# Design review of a minibinder against a Rhodococcus sigma factor

Target, a Rhodococcus sigma factor or possibly one domain of it: MVKADPDDHLVAVLCSVFSGSRAAFAEFYDRTSPWVCDLLMQMFGDQRVSDELARSVYREVWACAPEYKTENGSPTAWVIMIAHRRAIEKIRSPPSARGFMVLSGGLRIG

Starting binder, 73 residues: SNYSPEDLALVLEYLMGAGVGAEAIAEFARHFEQYPPELQERIARFLRRLLRAAMGDEALEEAEAIRRRRRRQ

The two are predicted to dock like this:
């Protein structure tokens, strides 16, 4: 008999997240965030940007766990695809264009 | 295009092996092809680590050996 791979466990974890389990959400975060953070660091090379994006990724995981389907891929692939999409949105939508246009001379990092 | 065929093949192999649907794979590939070669290489190296974690080292080595034989044809 062939045992299910590790991502089969993560499917069950996501189902528990869908039911509102904070413990399951913490486990999903612990299991997948090293990969998510690594991808974001490869793309941006900036810990603060990567942490900000990671928080938005897992906010979406919490809100969208009911929409996960096996056709989205394994749970790990699913969250990696979310991270990649949010990374693309970050590249195309700089904060100054969206958050502080009224105060264009405000925050400068440089 | 300035992308590396080997790097794109790795992207496709991970996503397909993970069960990601064809439209999502195509969308990822479109963005990947636009990245600078250095970023493509970093993402491919990242995906190789994910693939190794999912498949095990022996399965990954076997898949690479098959690809090497095909290139000689």
């Amino acid at each position: 008999m062939v045992k299910a791979d590790p991502d089969d466990h993560l499917v069950a974890v996501l189902c528990s997240v869908f039911s509102g389990s904070r413990a399951a959400f913490a486990e999903f975060y612990d299991r997948t965030s090293p990969w998510v953070c690594d991808l974001l660091m490869q793309m941006f090379g900036d810990q603060r940007v990567s942490d900000e994006l990671a928080r938005s990724v897992y906010r979406e995981v919490w809100a969208c766990a009911p929409e996960y389907k096996t056709e989205n891929g394994s749970p790990t692939a699913w969250v990696i695809m979310i991270a990649h999409r949010r990374a693309i949105e970050k590249i195309r939508s700089p904060p100054s264009a969206r958050g502080f246009m009224v105060l264009s001379g405000g925050l400068r990092i440089g | 295009s300035n992308y590396s065929p080997e790097d794109l093949a790795l992207v496709l192999e991970y996503l397909m092996g993970a069960g990601v649907g064809a439209e999502a794979i195509a969308e990822f590939a479109r963005h990947f092809e636009q990245y600078p070669p250095e970023l493509q290489e970093r993402i491919a190296r990242f995906l190789r680590r994910l693939l190794r974690a999912a498949m095990g080292d022996e399965a990954l080595e076997e898949a690479e050996a098959i690809r090497r034989r095909r290139r000689r044809q």

The site was mostly helical. The binder's third helix lay across target Trp35, Asp38, Leu39, Gln42, Met43 and Ile80. Its second helix and the following loop covered target Met81, His84 and Ile88, while its first helix met target Ser74 and Ala77.

Nothing here was measured experimentally: the structures and the effects on binding were all predicted by computation. A script chose the replacements and applied them to the parent, meaning the best design so far. Target residues are labelled as such below, and all others belong to the binder.

1. Phe28Glu/Arg49Gly/Leu50Ile changed three interface residues. Phe28 had rested on target Met81 and His84, Arg49 and Leu50 had both touched target Trp35, and Arg49 had formed a salt bridge with target Asp38. The predicted effect was strongly negative, and the binder could not be placed reliably. Putting a charge against methionine and deleting the salt bridge were both plausible causes.

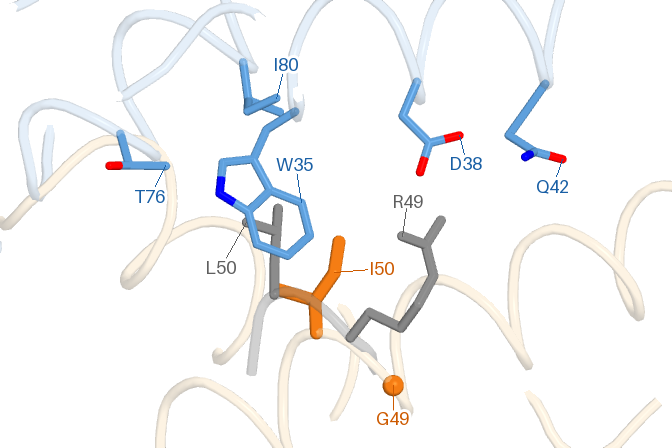
Leu50Ile and Arg49Gly are overlaid on the parent's pose near target Trp35 and Asp38, with old side chains gray, new ones orange and target residues blue. Throughout, dashed lines are the polar contacts of just the one model drawn; the text follows the consensus of the predictions, so the two can differ.

2. Ser4Gln/Gly17Phe/Ala54Glu altered the opening loop, first helix and third helix, at positions with no stable target contact. It was predicted to strengthen binding and became the parent. Glu54 hydrogen-bonded to target Ser74 and Thr76, Gly19 gained a backbone bond with target Gly73, and Val20 met target Met81, although Tyr14 left target Ala77. A carboxylate suits hydroxyl-bearing neighbors, so Glu54 may have contributed.

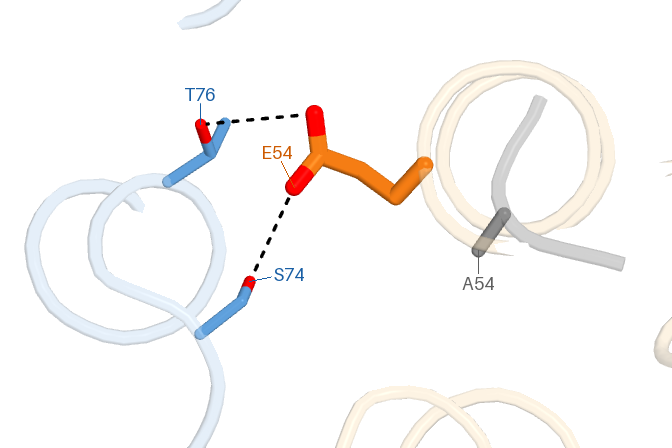
Ala54Glu is shown beside target Ser74 and Thr76.

3. Gly19Lys/Glu54Arg replaced the loop glycine bonded to target Gly73 and the glutamate bonded to target Ser74 and Thr76. Binding was predicted to weaken greatly. Arg54 kept a bond to target Ser74 and added a salt bridge with target Asp7, but Lys19 only grazed the target. The loop may have needed glycine's backbone freedom, a loss that the new charge pair could not offset.

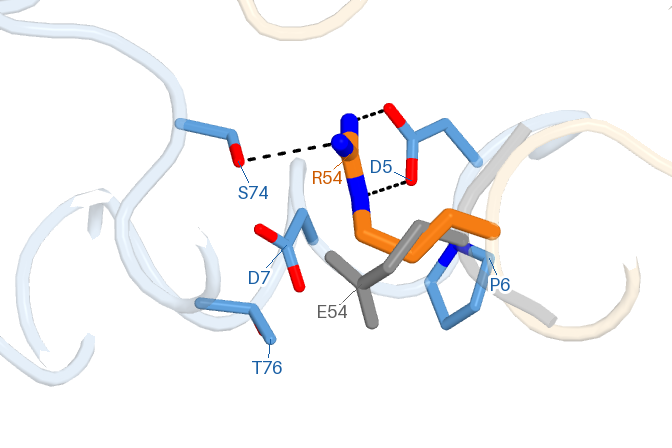
Glu54Arg is shown with target Asp7, Ser74 and Thr76.

4. In Phe28Asn/Pro36Tyr/Leu50Met, the old phenylalanine had covered target Met81 and His84, the leucine had touched target Trp35, and the loop proline had no regular partner. The predicted effect was large and negative, with no dependable bound arrangement. Loss of the aromatic surface or of proline's restraint on the loop could have been responsible.

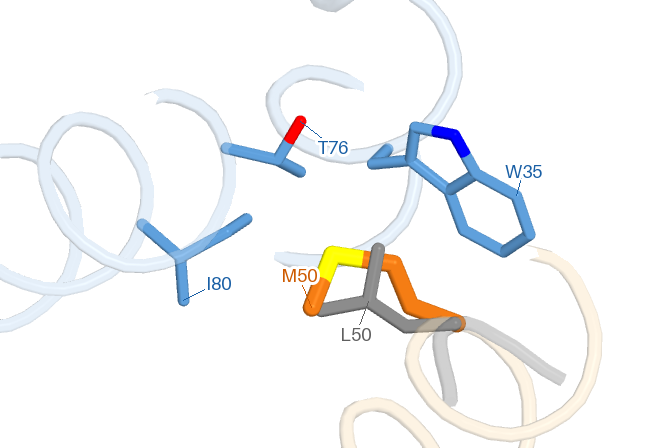
Leu50Met appears among target Trp35, Thr76 and Ile80.

5. Tyr35Phe/Arg49Gln/Glu62Thr changed the loop tyrosine hydrogen-bonded to target His84, the arginine paired with target Asp38, and a fourth-helix residue outside the interface. This variant was predicted to weaken binding substantially. Phe35 still lay against target Met43 and Ile88, and Gln49 against target Trp35, but both polar links vanished, as did the bond from Glu54 to target Ser74. Nonpolar contact alone seemed insufficient.

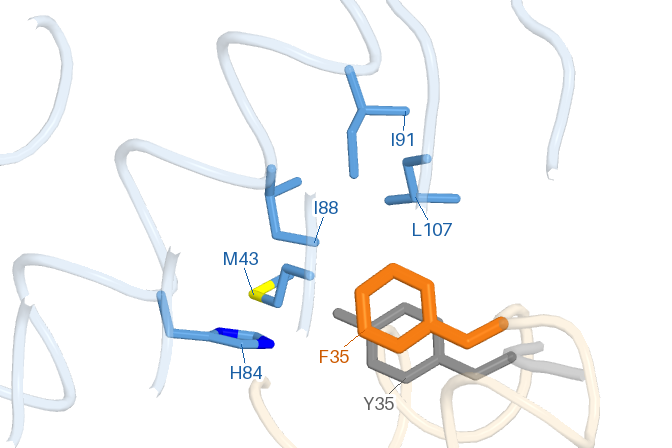
Tyr35Phe is drawn with target Met43, His84 and Ile88.

6. Phe17Gln/Glu38Arg/Leu39Tyr involved one contact residue, binder Leu39, which had leaned on target Met43 from the third helix. The predicted effect was strongly negative. No trustworthy pose emerged, so the cause stayed uncertain, though tyrosine may have been too bulky for the leucine's place.

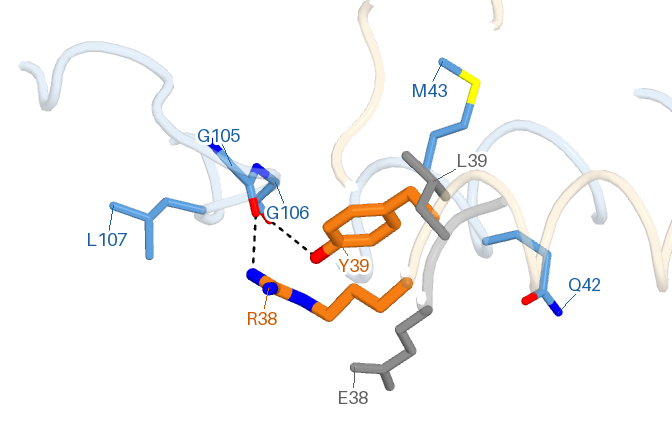
Binder replacements Leu39Tyr and Glu38Arg are shown near target Gln42 and Met43.

7. Leu15His/Gly19Pro/Phe46Tyr replaced a leucine that brushed target Met81, the glycine bonded to target Gly73, and a ring seated among target Trp35, Asp38, Leu39 and Ile80. Binding was predicted to weaken sharply. The binder shifted: Tyr46 bonded to the backbone of target Trp35 but left target Ile80, and Ala18 lost its backbone bond with target Ser74. Either the added hydroxyl or the rigid proline might have forced the move.

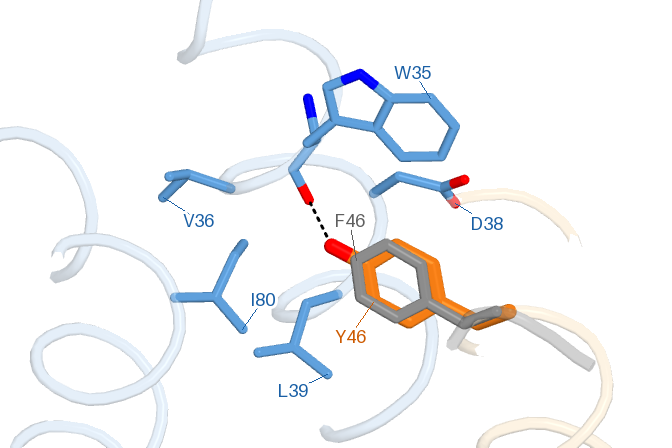
Phe46Tyr is shown among target Trp35, Asp38, Leu39 and Ile80.

8. Arg42Glu/Glu62Ala reversed the charge of a third-helix arginine that had lain along target Gln42 and bonded to its backbone, and shortened the noncontacting Glu62. A large negative effect was predicted, and the complex could not be modelled with confidence. Glutamate cannot donate a hydrogen bond to a backbone carbonyl as arginine can, which offered a likely explanation.

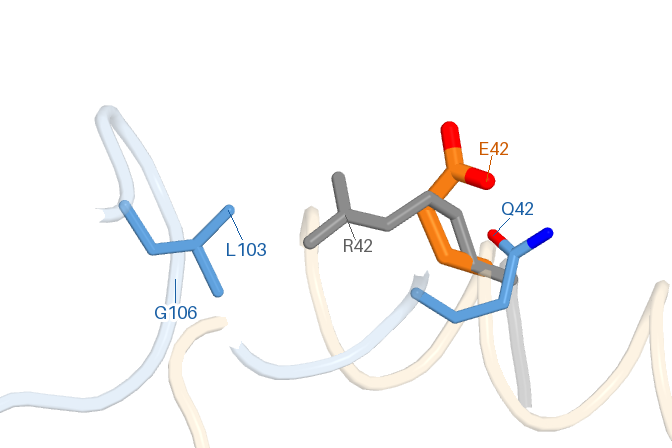
Arg42Glu is overlaid on the parent's pose beside target Gln42.

9. His31Gly/Gln34Glu/Met55Phe removed a second-helix histidine that had touched target His84 and Ile88 and bonded to target Arg92. Neither Gln34 nor Met55 had a lasting contact. Predicted binding was essentially unchanged, and the parent was kept. Gly31 made no stable contact, but Glu34 formed a salt bridge with target Arg92 and Phe55 reached target Ala4, so gains and losses may have cancelled.

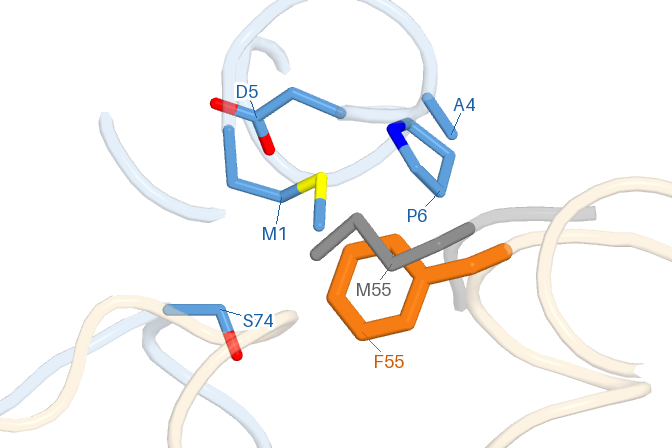
Met55Phe is drawn near target Ala4, Asp5 and Pro6.

10. Phe28Leu/Glu62Ala exchanged the ring on target Met81 and His84 for a smaller hydrophobic side chain and again shortened the noncontacting Glu62. The predicted effect was strongly negative. Leu28 reached only target His84, and Val20 also lost target Met81. Uncovering that methionine was the likelier cause, although a role for Glu62 could not be excluded.

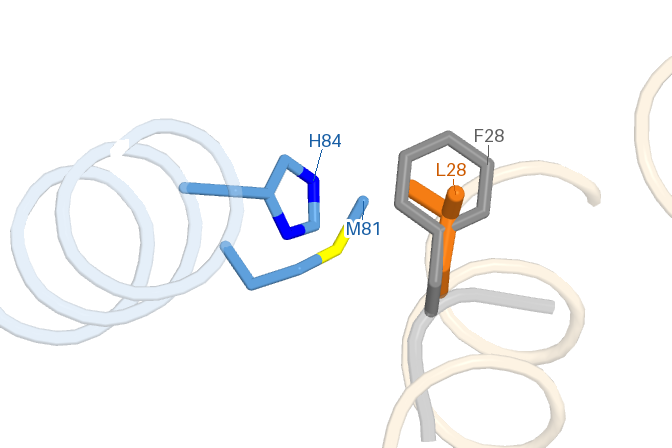
Phe28Leu is shown with target Met81 and His84.

11. Tyr35Leu/Leu50Met/Glu54Thr spanned the interface. Tyr35 had engaged target Met43, His84 and Ile88, Leu50 had met target Trp35, and Glu54 had bonded to target Ser74 and Thr76. Together the replacements were predicted to weaken binding greatly, leaving no reliable pose. Leucine's inability to hydrogen-bond through its side chain and threonine's shorter reach may both have mattered.

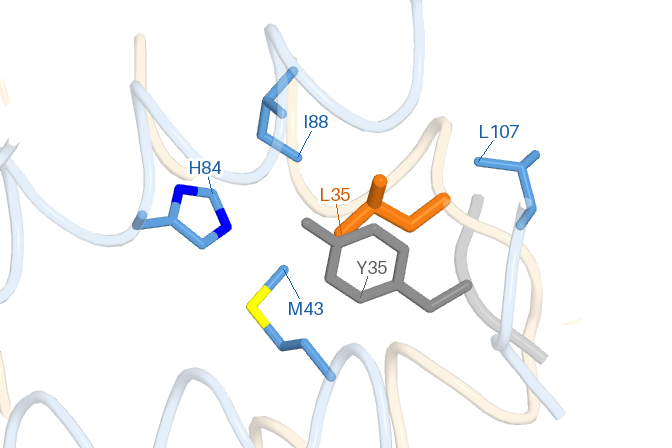
Tyr35Leu appears beside target Met43, His84 and Ile88.

12. Ala18Glu/Glu23Pro/Ala24Gln changed the alanine whose backbone bonded to target Ser74, plus two second-helix residues without regular partners. The predicted effect was negative and large. Glu18 kept the backbone bond and touched target Ala77, but it brought its charge close to target Asp7, while Glu54 lost its bond to target Ser74. Repulsion was a plausible cause, as was a disturbance of the helix by proline.

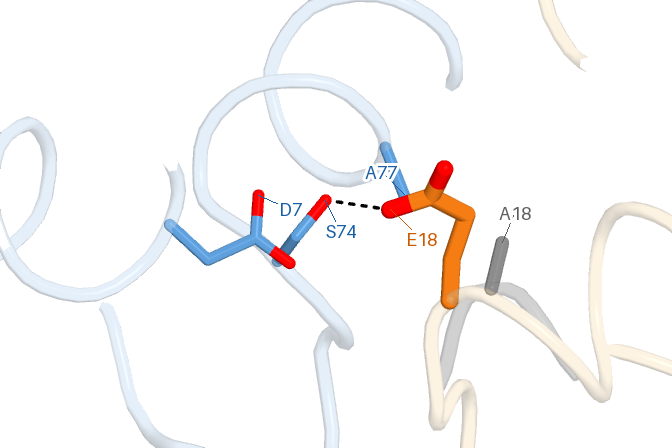
Ala18Glu is shown with target Asp7, Ser74 and Ala77.

13. Phe28Asp/Tyr35Trp/Met55Asn replaced both six-membered rings that had met target His84, one also touching target Met81 and the other target Met43 and Ile88. Met55 had no persistent contact. Binding was predicted to weaken severely, and the binder's position became uncertain. Aspartate probably suited the nonpolar patch poorly, and tryptophan may not have reproduced the tyrosine's bonding geometry.

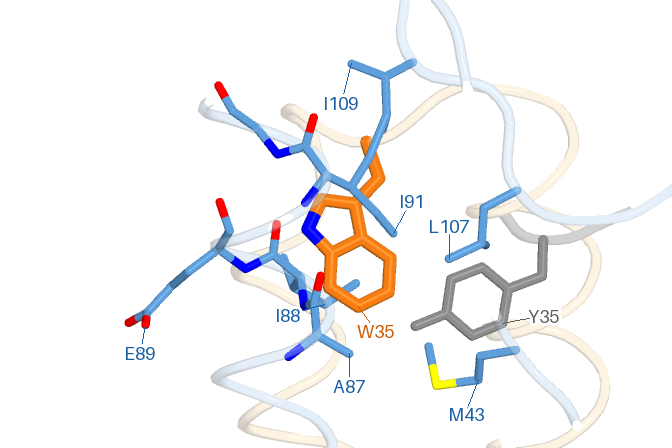
Tyr35Trp is overlaid on the parent's pose near target Met43, Ile88 and Arg92.

14. Phe28Tyr/His31Leu added a hydroxyl to the ring on target Met81 and His84 and replaced the histidine touching target His84, Ile88 and Arg92. The predicted effect was strongly negative. Tyr28 hydrogen-bonded to target His84 but gave up target Met81, and Leu31 found no stable partner. Since His31 had been removed without net cost in variant 9, albeit with possible compensation, suspicion fell more on Tyr28.

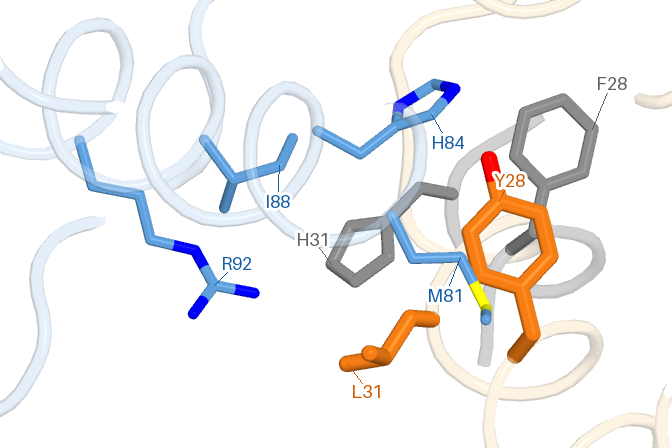
Phe28Tyr and His31Leu are drawn with target Met81, His84, Ile88 and Arg92.

15. Ala24Asn/Met55Phe altered second- and third-helix residues that had made no consistent target contact. The predicted effect was positive, and this variant became the parent. Phe55 settled on target Ala4, while Asn24 lightly touched target Glu71, Asn72 and Met81. Tyr14 regained target Ala77 and Leu50 reached target Thr76, although Gly19 and Val20 lost their contacts. A broader interface may have helped, but neither replacement was tested alone.

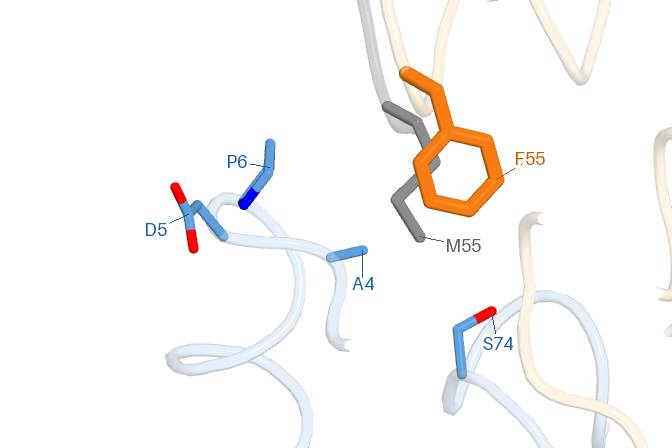
Met55Phe is shown near target Ala4, Pro6 and Ser74.

16. His31Gly/Phe32His/Phe46Val changed the histidine on target His84 and Ile88, its noncontacting neighbor, and the ring among target Trp35, Asp38, Leu39 and Ile80. It was predicted to weaken binding. Val46 touched target Asp38, Leu39 and Gln42 but missed target Trp35 and Ile80, while Gly31 and His32 only skimmed the surface. Thinner packing or a less stable second helix could have accounted for the decline.

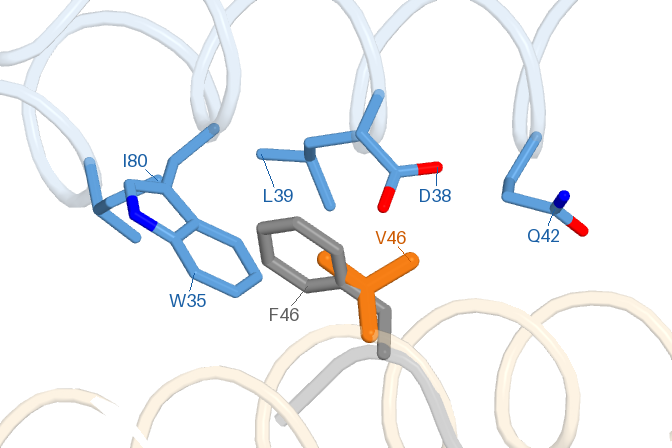
Phe46Val is shown among target Trp35, Asp38, Leu39, Gln42 and Ile80.

17. Phe28Asn/Tyr35Arg/Arg49Glu replaced the residues that had, respectively, covered target Met81, bonded to target His84 and paired with target Asp38. A strongly negative effect was predicted, with no credible placement of the binder. Two aromatic surfaces were gone, and Glu49 would probably have faced a like charge where arginine had made a salt bridge.

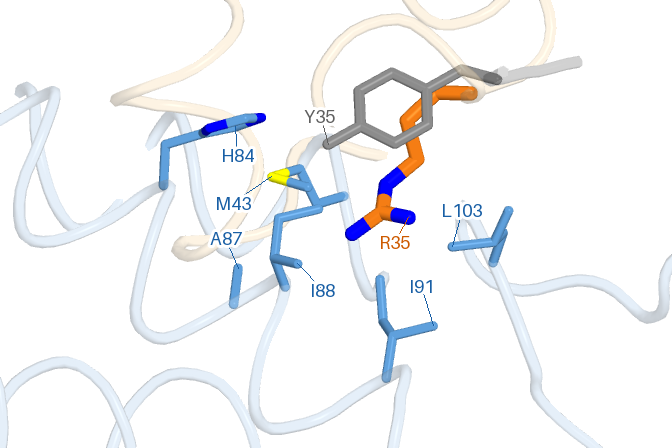
Tyr35Arg is overlaid on the parent's pose beside target Met43, His84 and Ile88.

18. In Tyr14Phe/Gln40Arg/Glu54Ser, the tyrosine had rested on target Ala77, Gln40 had lacked a regular partner, and Glu54 had bonded to target Ser74 while lying close to the like charge of target Asp7. Binding was predicted to weaken greatly. Phe14 and Arg40 held no contacts, and Ser54 merely brushed target Asp5 and Pro6. The lost interactions apparently outweighed any relief of repulsion.

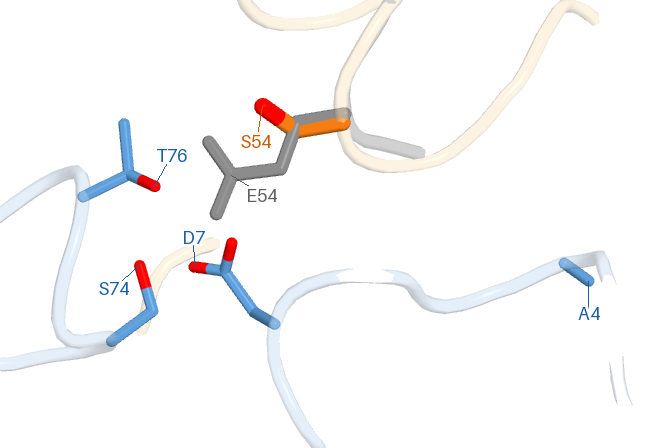
Glu54Ser is drawn with target Asp7, Ser74 and Thr76.

19. Tyr35His/Glu41Arg/Phe46Val changed the tyrosine that had bonded to target His84 and touched target Met43 and Ile88, the noncontacting Glu41, and the ring among target Trp35, Asp38, Leu39 and Ile80. The predicted effect was positive, and all three replacements were kept. His35 preserved the hydrogen bond and the contact with target Ile88, while Val46 met the same partners as in variant 16. Elsewhere, Val20 regained target Met81, Asn24 bonded to the backbone of target Glu71, and Gln34 bonded to target Arg92. Smaller side chains may have let the binder settle differently, but valine's presence in both a gain and a loss suggested that the accompanying replacements mattered.

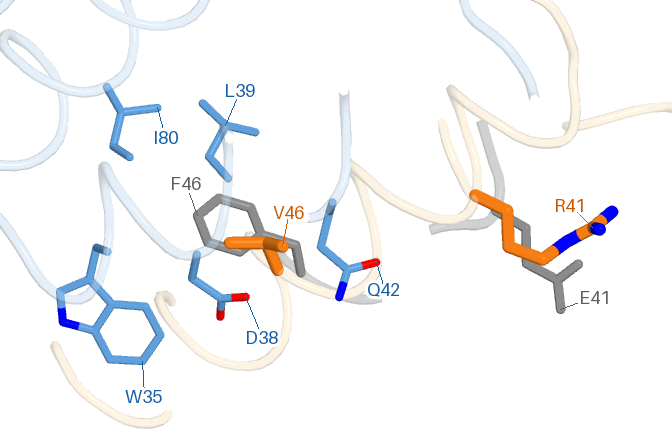
Phe46Val and Glu41Arg are shown with target Trp35, Asp38, Leu39 and Gln42.

Variant 19 was the best design overall: SNYQPEDLALVLEYLMFAGVGAENIAEFARHFEQHPPELQRRIARVLRRLLRAEFGDEALEEAEAIRRRRRRQ

It carried Ser4Gln/Gly17Phe/Ala24Asn/Tyr35His/Glu41Arg/Phe46Val/Ala54Glu/Met55Phe, accumulated from variants 2, 15 and 19. Together these were predicted to strengthen binding greatly over the start, and the interface was modelled with confidence.

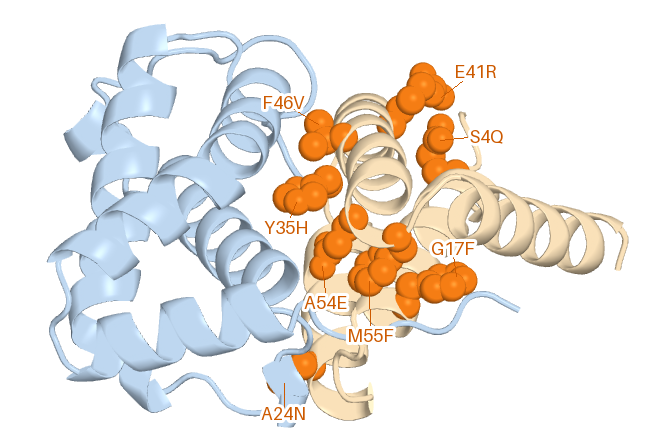
The whole final complex is shown with the target pale blue, the binder pale orange and the side chains that differ from the start as orange spheres.

Because replacements always came in groups, the preferences at each position remained inferences. On the second helix and its following loop, the predictions favored phenylalanine at 28 over target Met81 and His84, and tyrosine or histidine at 35 to bond with target His84 while touching target Ile88. Polar side chains at 31 and 34 could engage target Arg92.

Along the third helix, they favored arginine at 42 for the backbone of target Gln42 and at 49 for target Asp38 and Trp35. Nonpolar residues at 39, 43, 46, 50 and 53 covered target Trp35, Leu39, Met43 and Ile80, with phenylalanine or valine serving at 46 depending on context. At the edge of the site, the favored designs had glutamate at 54 for target Ser74 and phenylalanine at 55 for target Ala4. They also kept Tyr14 by target Ala77 and small residues from 18 to 21, whose backbone could bond to the target stretch from Glu71 to Ser74.

The predictions disfavored variants with smaller or more polar residues at 28, acidic residues at 18, 42 or 49, lysine or proline at 19, or tyrosine at 39 or 46. The same held for phenylalanine, leucine, tryptophan or arginine at 35, and for every replacement tried for Glu54. A new hydrogen bond or salt bridge often failed to improve predicted binding when established contacts were lost along with it.